Interviewer: The target is a salivary secreted peptide from Obtectomera: MYRTTLVVLLAVFLCTKGEHLQVGTSMNNELIYTENVKLSAVPLTTRTKNVFFNGNDTRVIKGIWAIDMDNSKAKATVTSGGVGFTFTNLKIKSKRGDGLNFQVQIFA

The starting nanobody, numbered sequentially rather than by an antibody scheme, is: QLQLVESGGGLVQAGGSLRLSCTASGSSSSMGWFRQGPGKEREFVAYITFRSGSTYYADSVKGRFTISRDNAKNTLYLQMNSLKSEDTAVYYCAASAGGTPNFQVWGKGTRVTVSS

Modelled complex:
């Protein structure tokens, strides 16, 4: 009972994670930047956050992950730079009435 | 200690132009402009890399804004043309002071108000 219930909850948790941004690869690359994005929900309102990363012309970005920690319908997109550049800007936008809770990870 | 001082903000009519300046008190590896409009989150505007001299812009300002740098004066510029009411914001200069990623030093900001 307890082990079966735990497995079901873990599987449901993994299956119900929201959409993530995953571009490029983390394989054999170093995690060089993390940022947590948390904005409270505002009724009838979309929430938006821009995440800017500057690698100082030194490290070419190999991978970008934006992980939705709340399993929401929010969307993260690369709007400037990204994989193949030394910088990036991400725009993270919630559904109306939802907040944001993302972790951004950059690999190079 | 690297410090940044913005200037050049003010009130301007839509369609007008304004030039922002940011003077740095020391060296940096890259600099950029960010802005925060009323009730909005801070957003990227323009970024210049010093090694390659490459410039990058947010889509909302491409073709209207130009970032440039005068290395001799240690000053970053933002030429803003064809201004719109949406460009109303406090504009911040930012710089990388060390080898660590992202910007560590920020100016206090300069206010730009675009009236119709």

Every structure and binding outcome here comes from computation, not experiment.

What happens with Y47I/R51K/Y56W in the nanobody?

Designer: Y47 lies against the target's F52, N54 and F87 and hydrogen-bonds to N54. R51 touches target D57 and bonds to its backbone, while Y56 rests on target F85 and F87. The combination is predicted to weaken binding. I47 loses F87, and both hydrogen bonds disappear, though W56 keeps its partners. Those losses may explain the result, but no single mutation can be blamed. The start remains the working design.

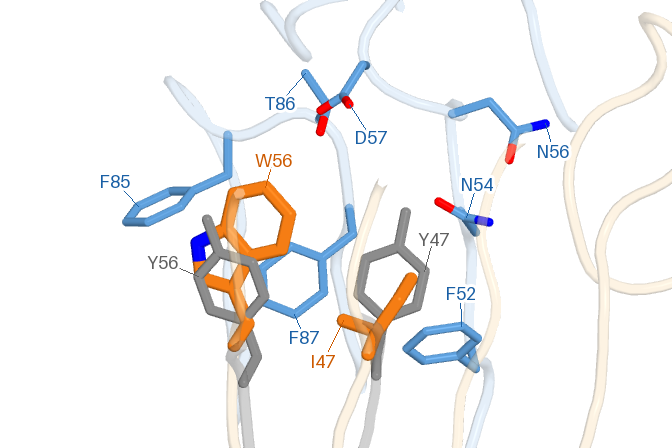
Y47I and Y56W, with old side chains in gray, new ones in orange and target residues, including F52, N54, F85 and F87, in blue. Dashes in these pictures mark polar contacts in a single prediction; the text goes by what most predictions agree on, which may be fewer bonds.

Interviewer: What about N102Y?

Designer: N102 hydrogen-bonds to the target's Y33 and the backbones of F52 and N54, and touches F53. Predicted affinity is much lower with tyrosine, and no reliable binding pose emerges. A small amide suits bonding along a strand, and a bulky ring probably cannot take its place in this setting.

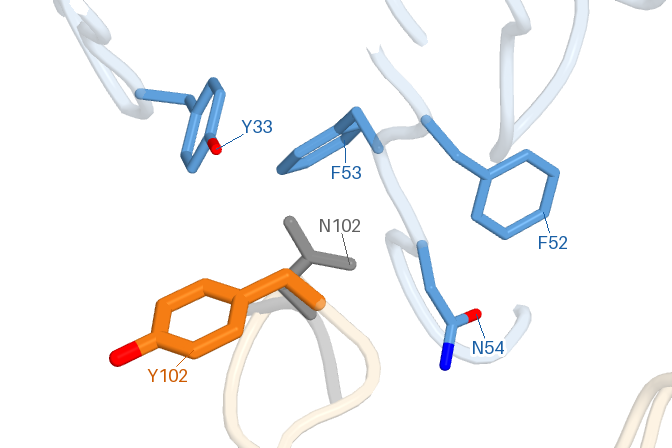
N102Y beside target Y33, F52, F53 and N54.

Interviewer: And T49F?

Designer: T49 touches and hydrogen-bonds to D57 in a target loop. The mutation is predicted to be deleterious. F49 contacts target N56 and D57 but has no hydroxyl to make the bond, and nanobody S29 loses its contact with N56. A large nonpolar ring seems poorly matched to this polar loop.

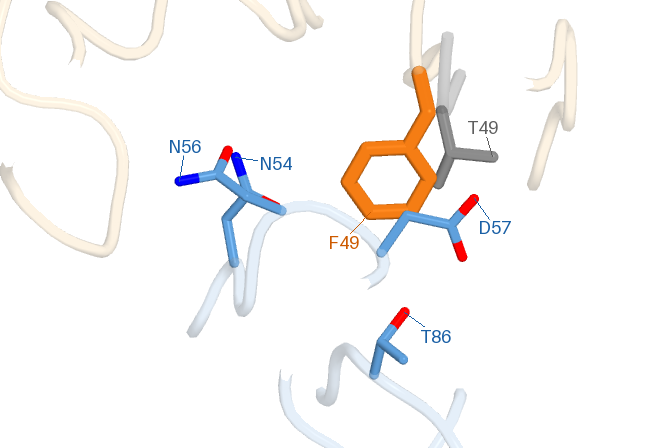
T49F with target N54, N56, D57 and T86.

Interviewer: How does F50V/P101L/N102S fare?

Designer: F50 only grazes target D57, P101 rests on target F53, and N102 makes the hydrogen bonds just described. This design is predicted to weaken binding greatly. Its placement is too uncertain to read contacts from, and the three effects cannot be separated.

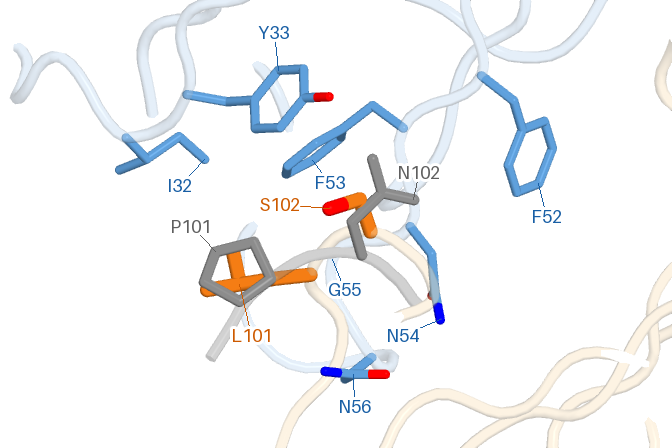
N102S and P101L superimposed on the earlier pose, near target Y33, F52, F53 and N54.

Interviewer: What does S52A/F103I do?

Designer: S52 hardly reaches target D57, while F103 lies against target F52 and N54. Predicted affinity is lower. A52 gains a backbone hydrogen bond to D57, but I103 keeps only F52. Target F87 trades nanobody Y47 for F44, and nanobody N102 leaves target F53. Looser packing along the strand may outweigh the gains.

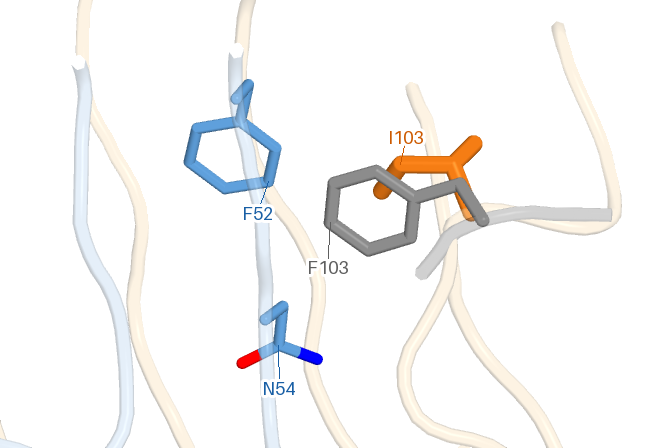
F103I next to target F52 and N54.

Interviewer: What comes of T100E?

Designer: T100 hydrogen-bonds to target N56 through its own backbone. The mutation is predicted to be neutral. E100 makes the same bond, which needs no particular side chain, and that probably explains the tolerance. The working design keeps threonine.

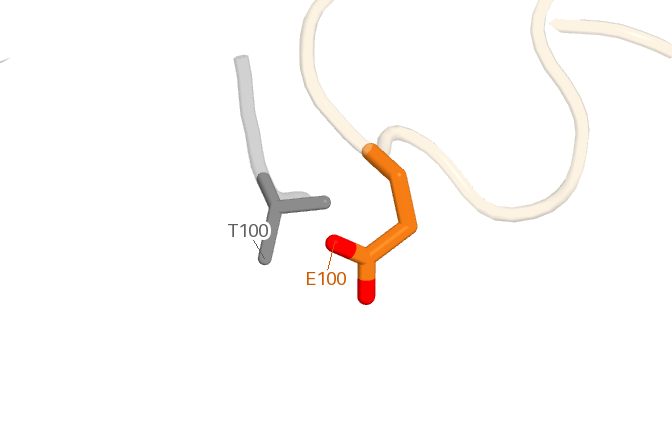
T100E, with no target residue near enough to be drawn.

Interviewer: And T100E/N102Y together?

Designer: T100 has that bond to target N56, and N102 engages target Y33 and the strand from F52 to N54. The pair is predicted to be strongly deleterious, with no dependable pose. Given the single mutations, N102Y is the likely cause.

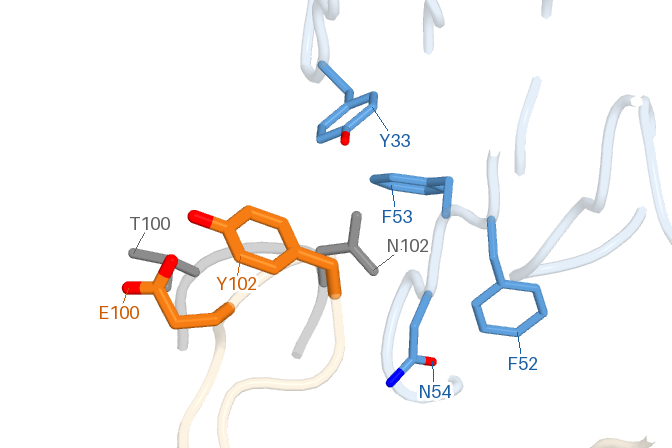
N102Y and T100E with target Y33, F52, F53 and N54.

Interviewer: What about Y47V?

Designer: Y47 spans target F52, N54 and F87, with a hydrogen bond to N54. Predicted affinity is about the same. V47 retains only F87, which nanobody F44 now touches too. That may compensate, though the contacts don't fully explain the tolerance. Tyrosine stays.

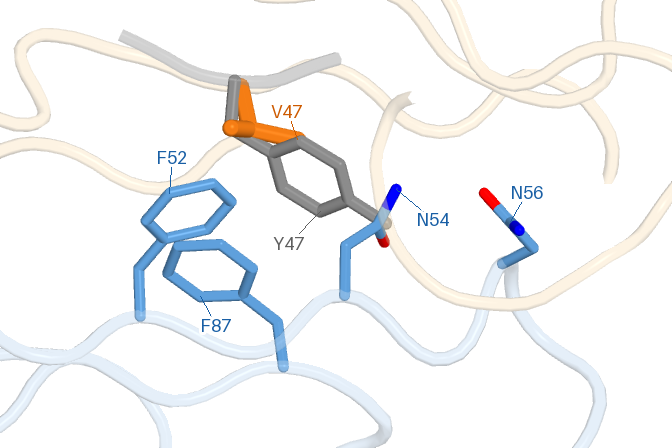
Y47V among target F52, N54, N56 and F87.

Interviewer: How does Y47L/Y56L/G98Y compare?

Designer: Between them, Y47 and Y56 cover the target's F52, N54, F85 and F87, while G98 just brushes target N56. Predicted affinity is far lower, and the complex has no trustworthy arrangement. Removing two rings could cost packing, and replacing glycine could strain the nanobody's loop, but neither effect is isolated.

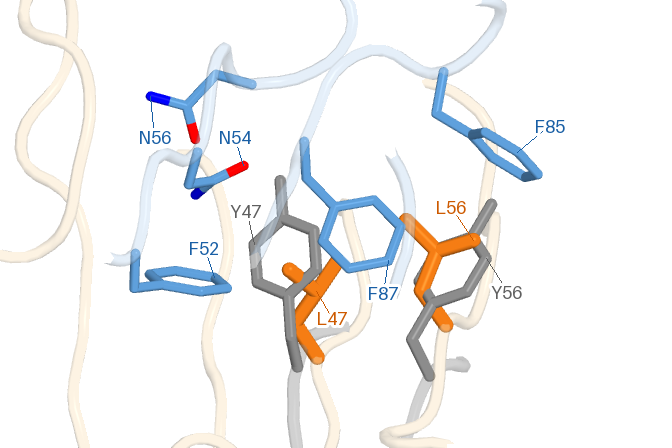
Y47L and Y56L facing target F52, N54, F85 and F87.

Interviewer: What happens with S30D?

Designer: S30 hydrogen-bonds to target N54 and N56. The mutation is predicted to strengthen binding. D30 gives up those bonds and rests against N56. Elsewhere, nanobody E41 reaches target T48, nanobody F44 reaches target F87, and the backbone of nanobody G99 bonds to N56, while other contacts with N54 and N56 are lost. The benefit may come from the wider interface resettling. S30D enters the working design.

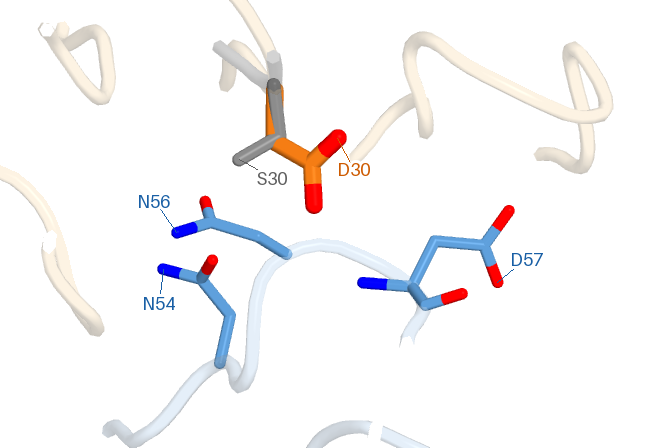
S30D beside target N54, N56 and D57.

Interviewer: On that background, what does N102Y/F103S do?

Designer: N102 still bonds to target Y33 and the backbones of F52 and N54, and F103 leans on those last two residues. The pair is predicted to weaken binding sharply. No clear pose results, plausibly because two neighboring holds on the strand go at once.

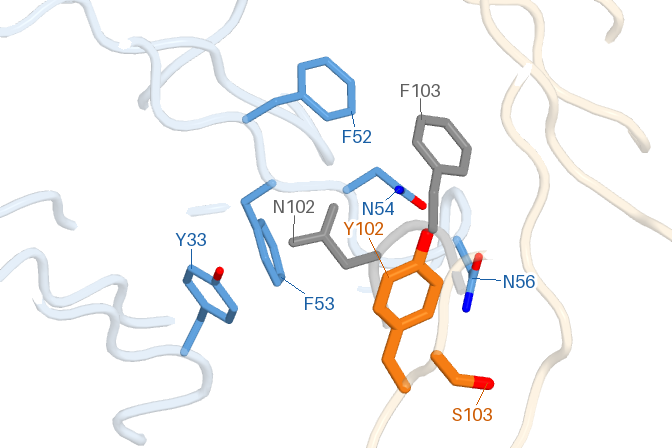
N102Y and F103S superimposed on the earlier pose, with target Y33, F52, F53 and N54.

Interviewer: And N102Y alone, with D30 in place?

Designer: It replaces the same asparagine bonded to target Y33, F52 and N54. Predicted affinity is again much lower, without a settled pose. D30 evidently does not make the ring acceptable.

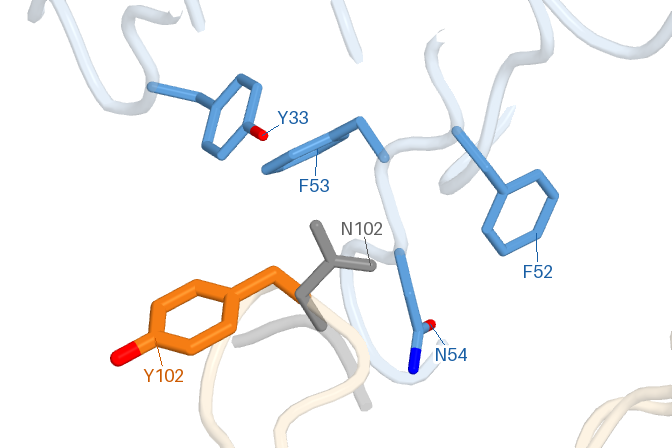
N102Y near target Y33, F52, F53 and N54.

Interviewer: What about P101M?

Designer: P101 sits against target F53. Methionine is predicted to be highly deleterious, leaving no reliable contacts to inspect. Proline restricts the backbone, so it may hold this nanobody loop in a shape that a flexible residue cannot maintain.

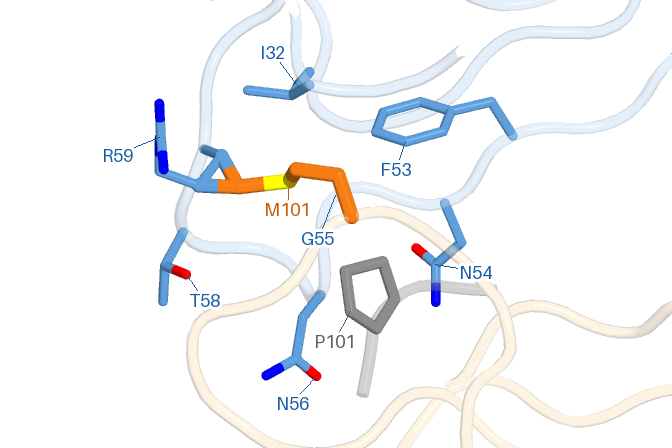
P101M with target I32, F53, N54 and G55.

Interviewer: How does S96Y/T100E fare?

Designer: In the working design, S96 hydrogen-bonds to target N54, and T100 only skims target N56. The pair is predicted to be beneficial. Y96 lies against N56, while E100 has no lasting target contact. Nanobody D30 gains a backbone bond to N56, and nanobody E41 replaces R42 in bonding to target N50, although some contacts with target D57 go. T100E alone is predicted to be neutral on the starting background, which points tentatively to the tyrosine's broad packing surface. Both mutations carry forward.

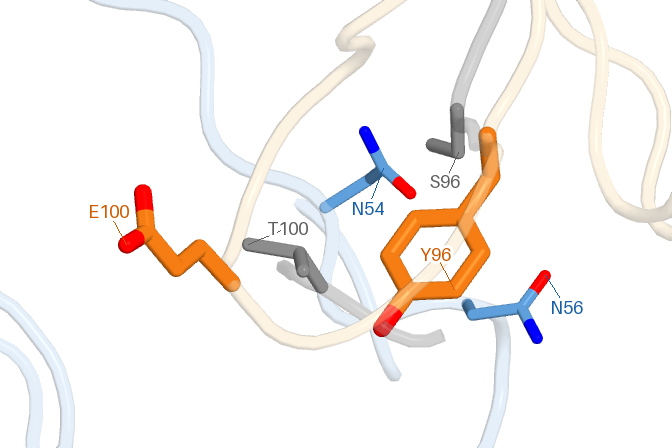
S96Y and T100E with target N54 and N56.

Interviewer: What comes of D30S/N102Y/F103S?

Designer: D30 touches target N56 and bonds to it and the D57 backbone. N102 holds target Y33 and the strand from F52 to N54, and F103 rests on target F52 and N54. Predicted affinity is higher, so this becomes the working design. Y102 now lies against target I32, F53 and G55, a largely nonpolar surface suited to a ring. S103 makes no stable contact, and the restored S30 bonds to target N54 and N56. Nanobody R42, Y47 and R51 gain bonds to target N50, N54 and D57, respectively.

N102Y/F103S is predicted to be strongly deleterious alongside nanobody D30, S96 and T100, so context matters. Some combination of S30, Y96 and E100 probably lets the loop sit differently.

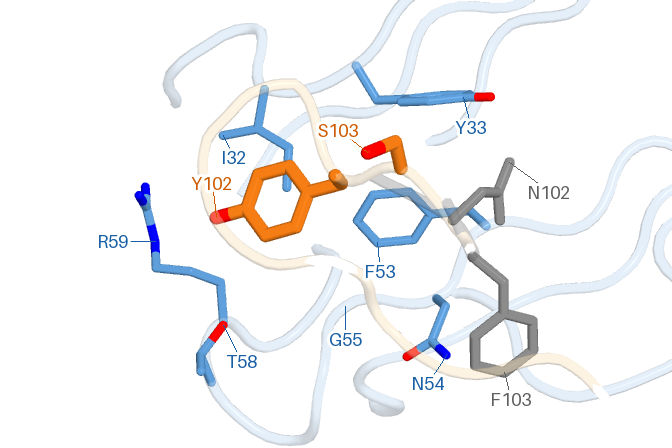
N102Y and F103S, with the old binder superimposed on the new pose, near target I32, Y33, F53 and G55.

Interviewer: What does R51K do?

Designer: R51 has hydrogen bonds with target D57, both through its own backbone and to the target's. The mutation is predicted to weaken binding greatly. K51 scarcely reaches D57, and nanobody S52 loses a bond to it too. Lysine keeps the charge, so arginine's reach and hydrogen-bonding geometry seem to be what count.

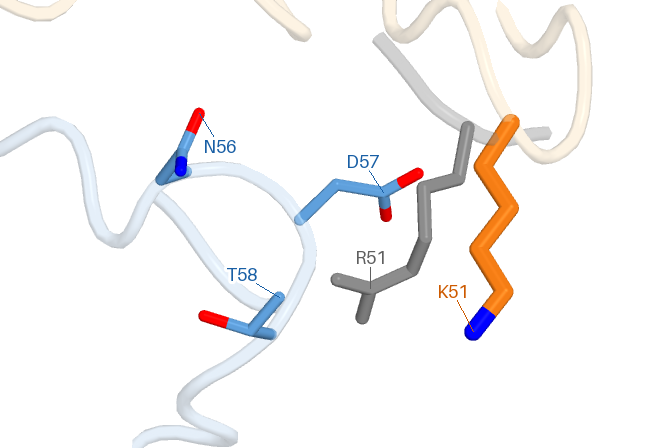
R51K beside target N56, D57 and T58.

Interviewer: And Y96R/Y102N?

Designer: Y96 rests on target N56, and Y102 on target I32, F53 and G55. Predicted affinity is far lower. R96 touches target N54 and N56 and bonds to the N54 backbone, but N102 merely touches target Y33, without its former bonds. Nanobody S30, S52 and Q104 also lose contacts. Asparagine apparently no longer suits this arrangement, though either mutation could contribute.

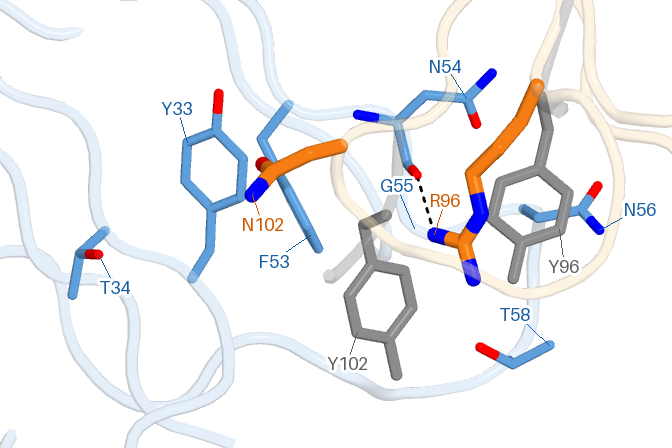
Y102N and Y96R with target Y33, F53, N54, G55 and N56.

Interviewer: What happens with Y47W?

Designer: Y47 contacts target F52, N54 and F87 and bonds to N54. Tryptophan is predicted to be strongly deleterious. W47 loses F87 and the bond, and the pose shifts. Despite new contacts elsewhere, nanobody S30 loses its backbone bonds to target N54 and N56. Since valine is tolerated in the starting design, excess bulk is a likelier cause than the missing hydroxyl.

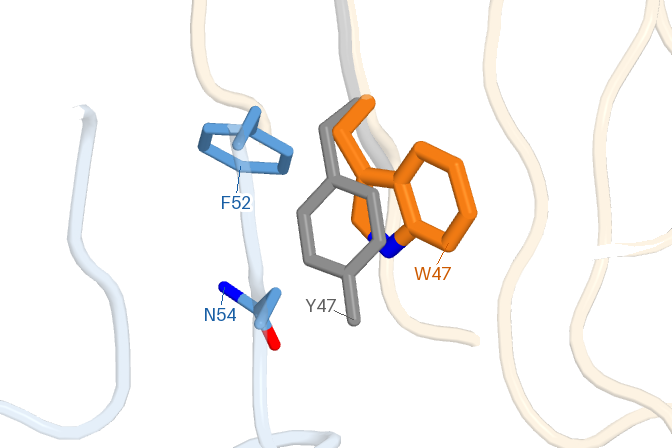
Y47W, with the old binder superimposed on the new pose, beside target F52 and N54.

Interviewer: How does R51K/Y96Q compare?

Designer: R51 bonds to target D57, and Y96 lies against target N56. Predicted affinity is much lower, with no convincing pose. R51K alone already carries a large predicted penalty, so the glutamine's share is unknown.

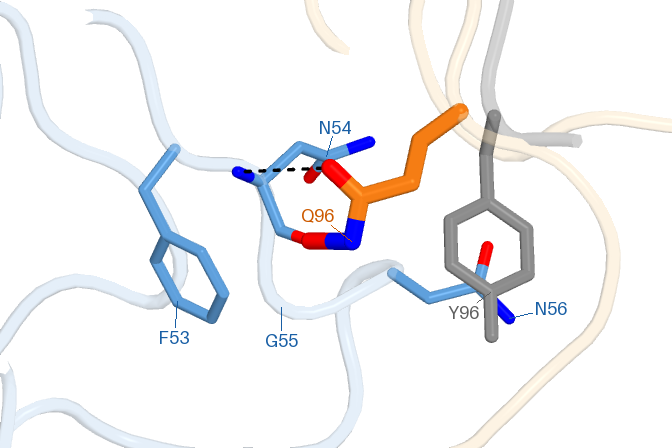
Y96Q near target F53, N54, G55 and N56.

Interviewer: Which design ranks highest overall?

Designer: The one carrying S96Y/T100E/N102Y/F103S, with serine back at position 30. Its predicted affinity is much higher than the start's, and its interface is modelled with confidence.

Its sequence is: QLQLVESGGGLVQAGGSLRLSCTASGSSSSMGWFRQGPGKEREFVAYITFRSGSTYYADSVKGRFTISRDNAKNTLYLQMNSLKSEDTAVYYCAAYAGGEPYSQVWGKGTRVTVSS

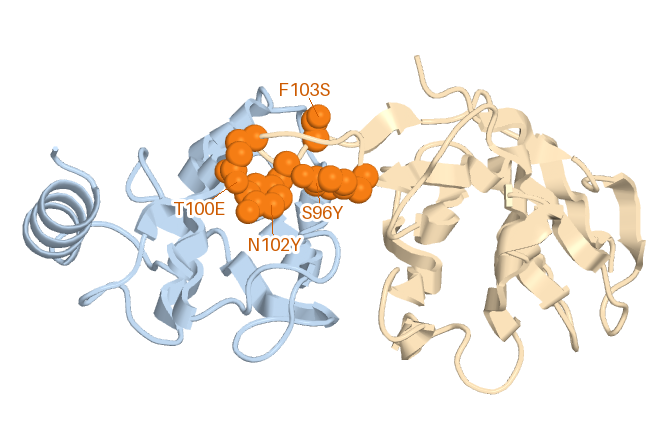
The whole final complex, with the target in pale blue, the binder in pale orange and side chains that differ from the start as orange spheres.

Interviewer: So what does this target want from a binder?

Designer: The predictions favor aromatic packing on its strands and hydrogen bonds to the loop around its N56 and D57. Nanobody F34, F44, Y47 and Y56 together cover target F52, F85 and F87, although F34 and F44 are never varied. Along the polar loop, the favored nanobody residues are threonine at 49, arginine at 51 and, in the final setting, serine at 30. Tyrosines at 96 and 102 add packing on target N56 and on target I32, F53 and G55, respectively. Y102 is favored only in the design that also has S30, Y96, E100 and S103, so those residues are best kept together.

The predictions disfavor tryptophan at nanobody position 47, phenylalanine at 49, lysine at 51 and methionine in place of P101. They also disfavor exchanging N102's hydrogen bonds for a ring without the accompanying changes.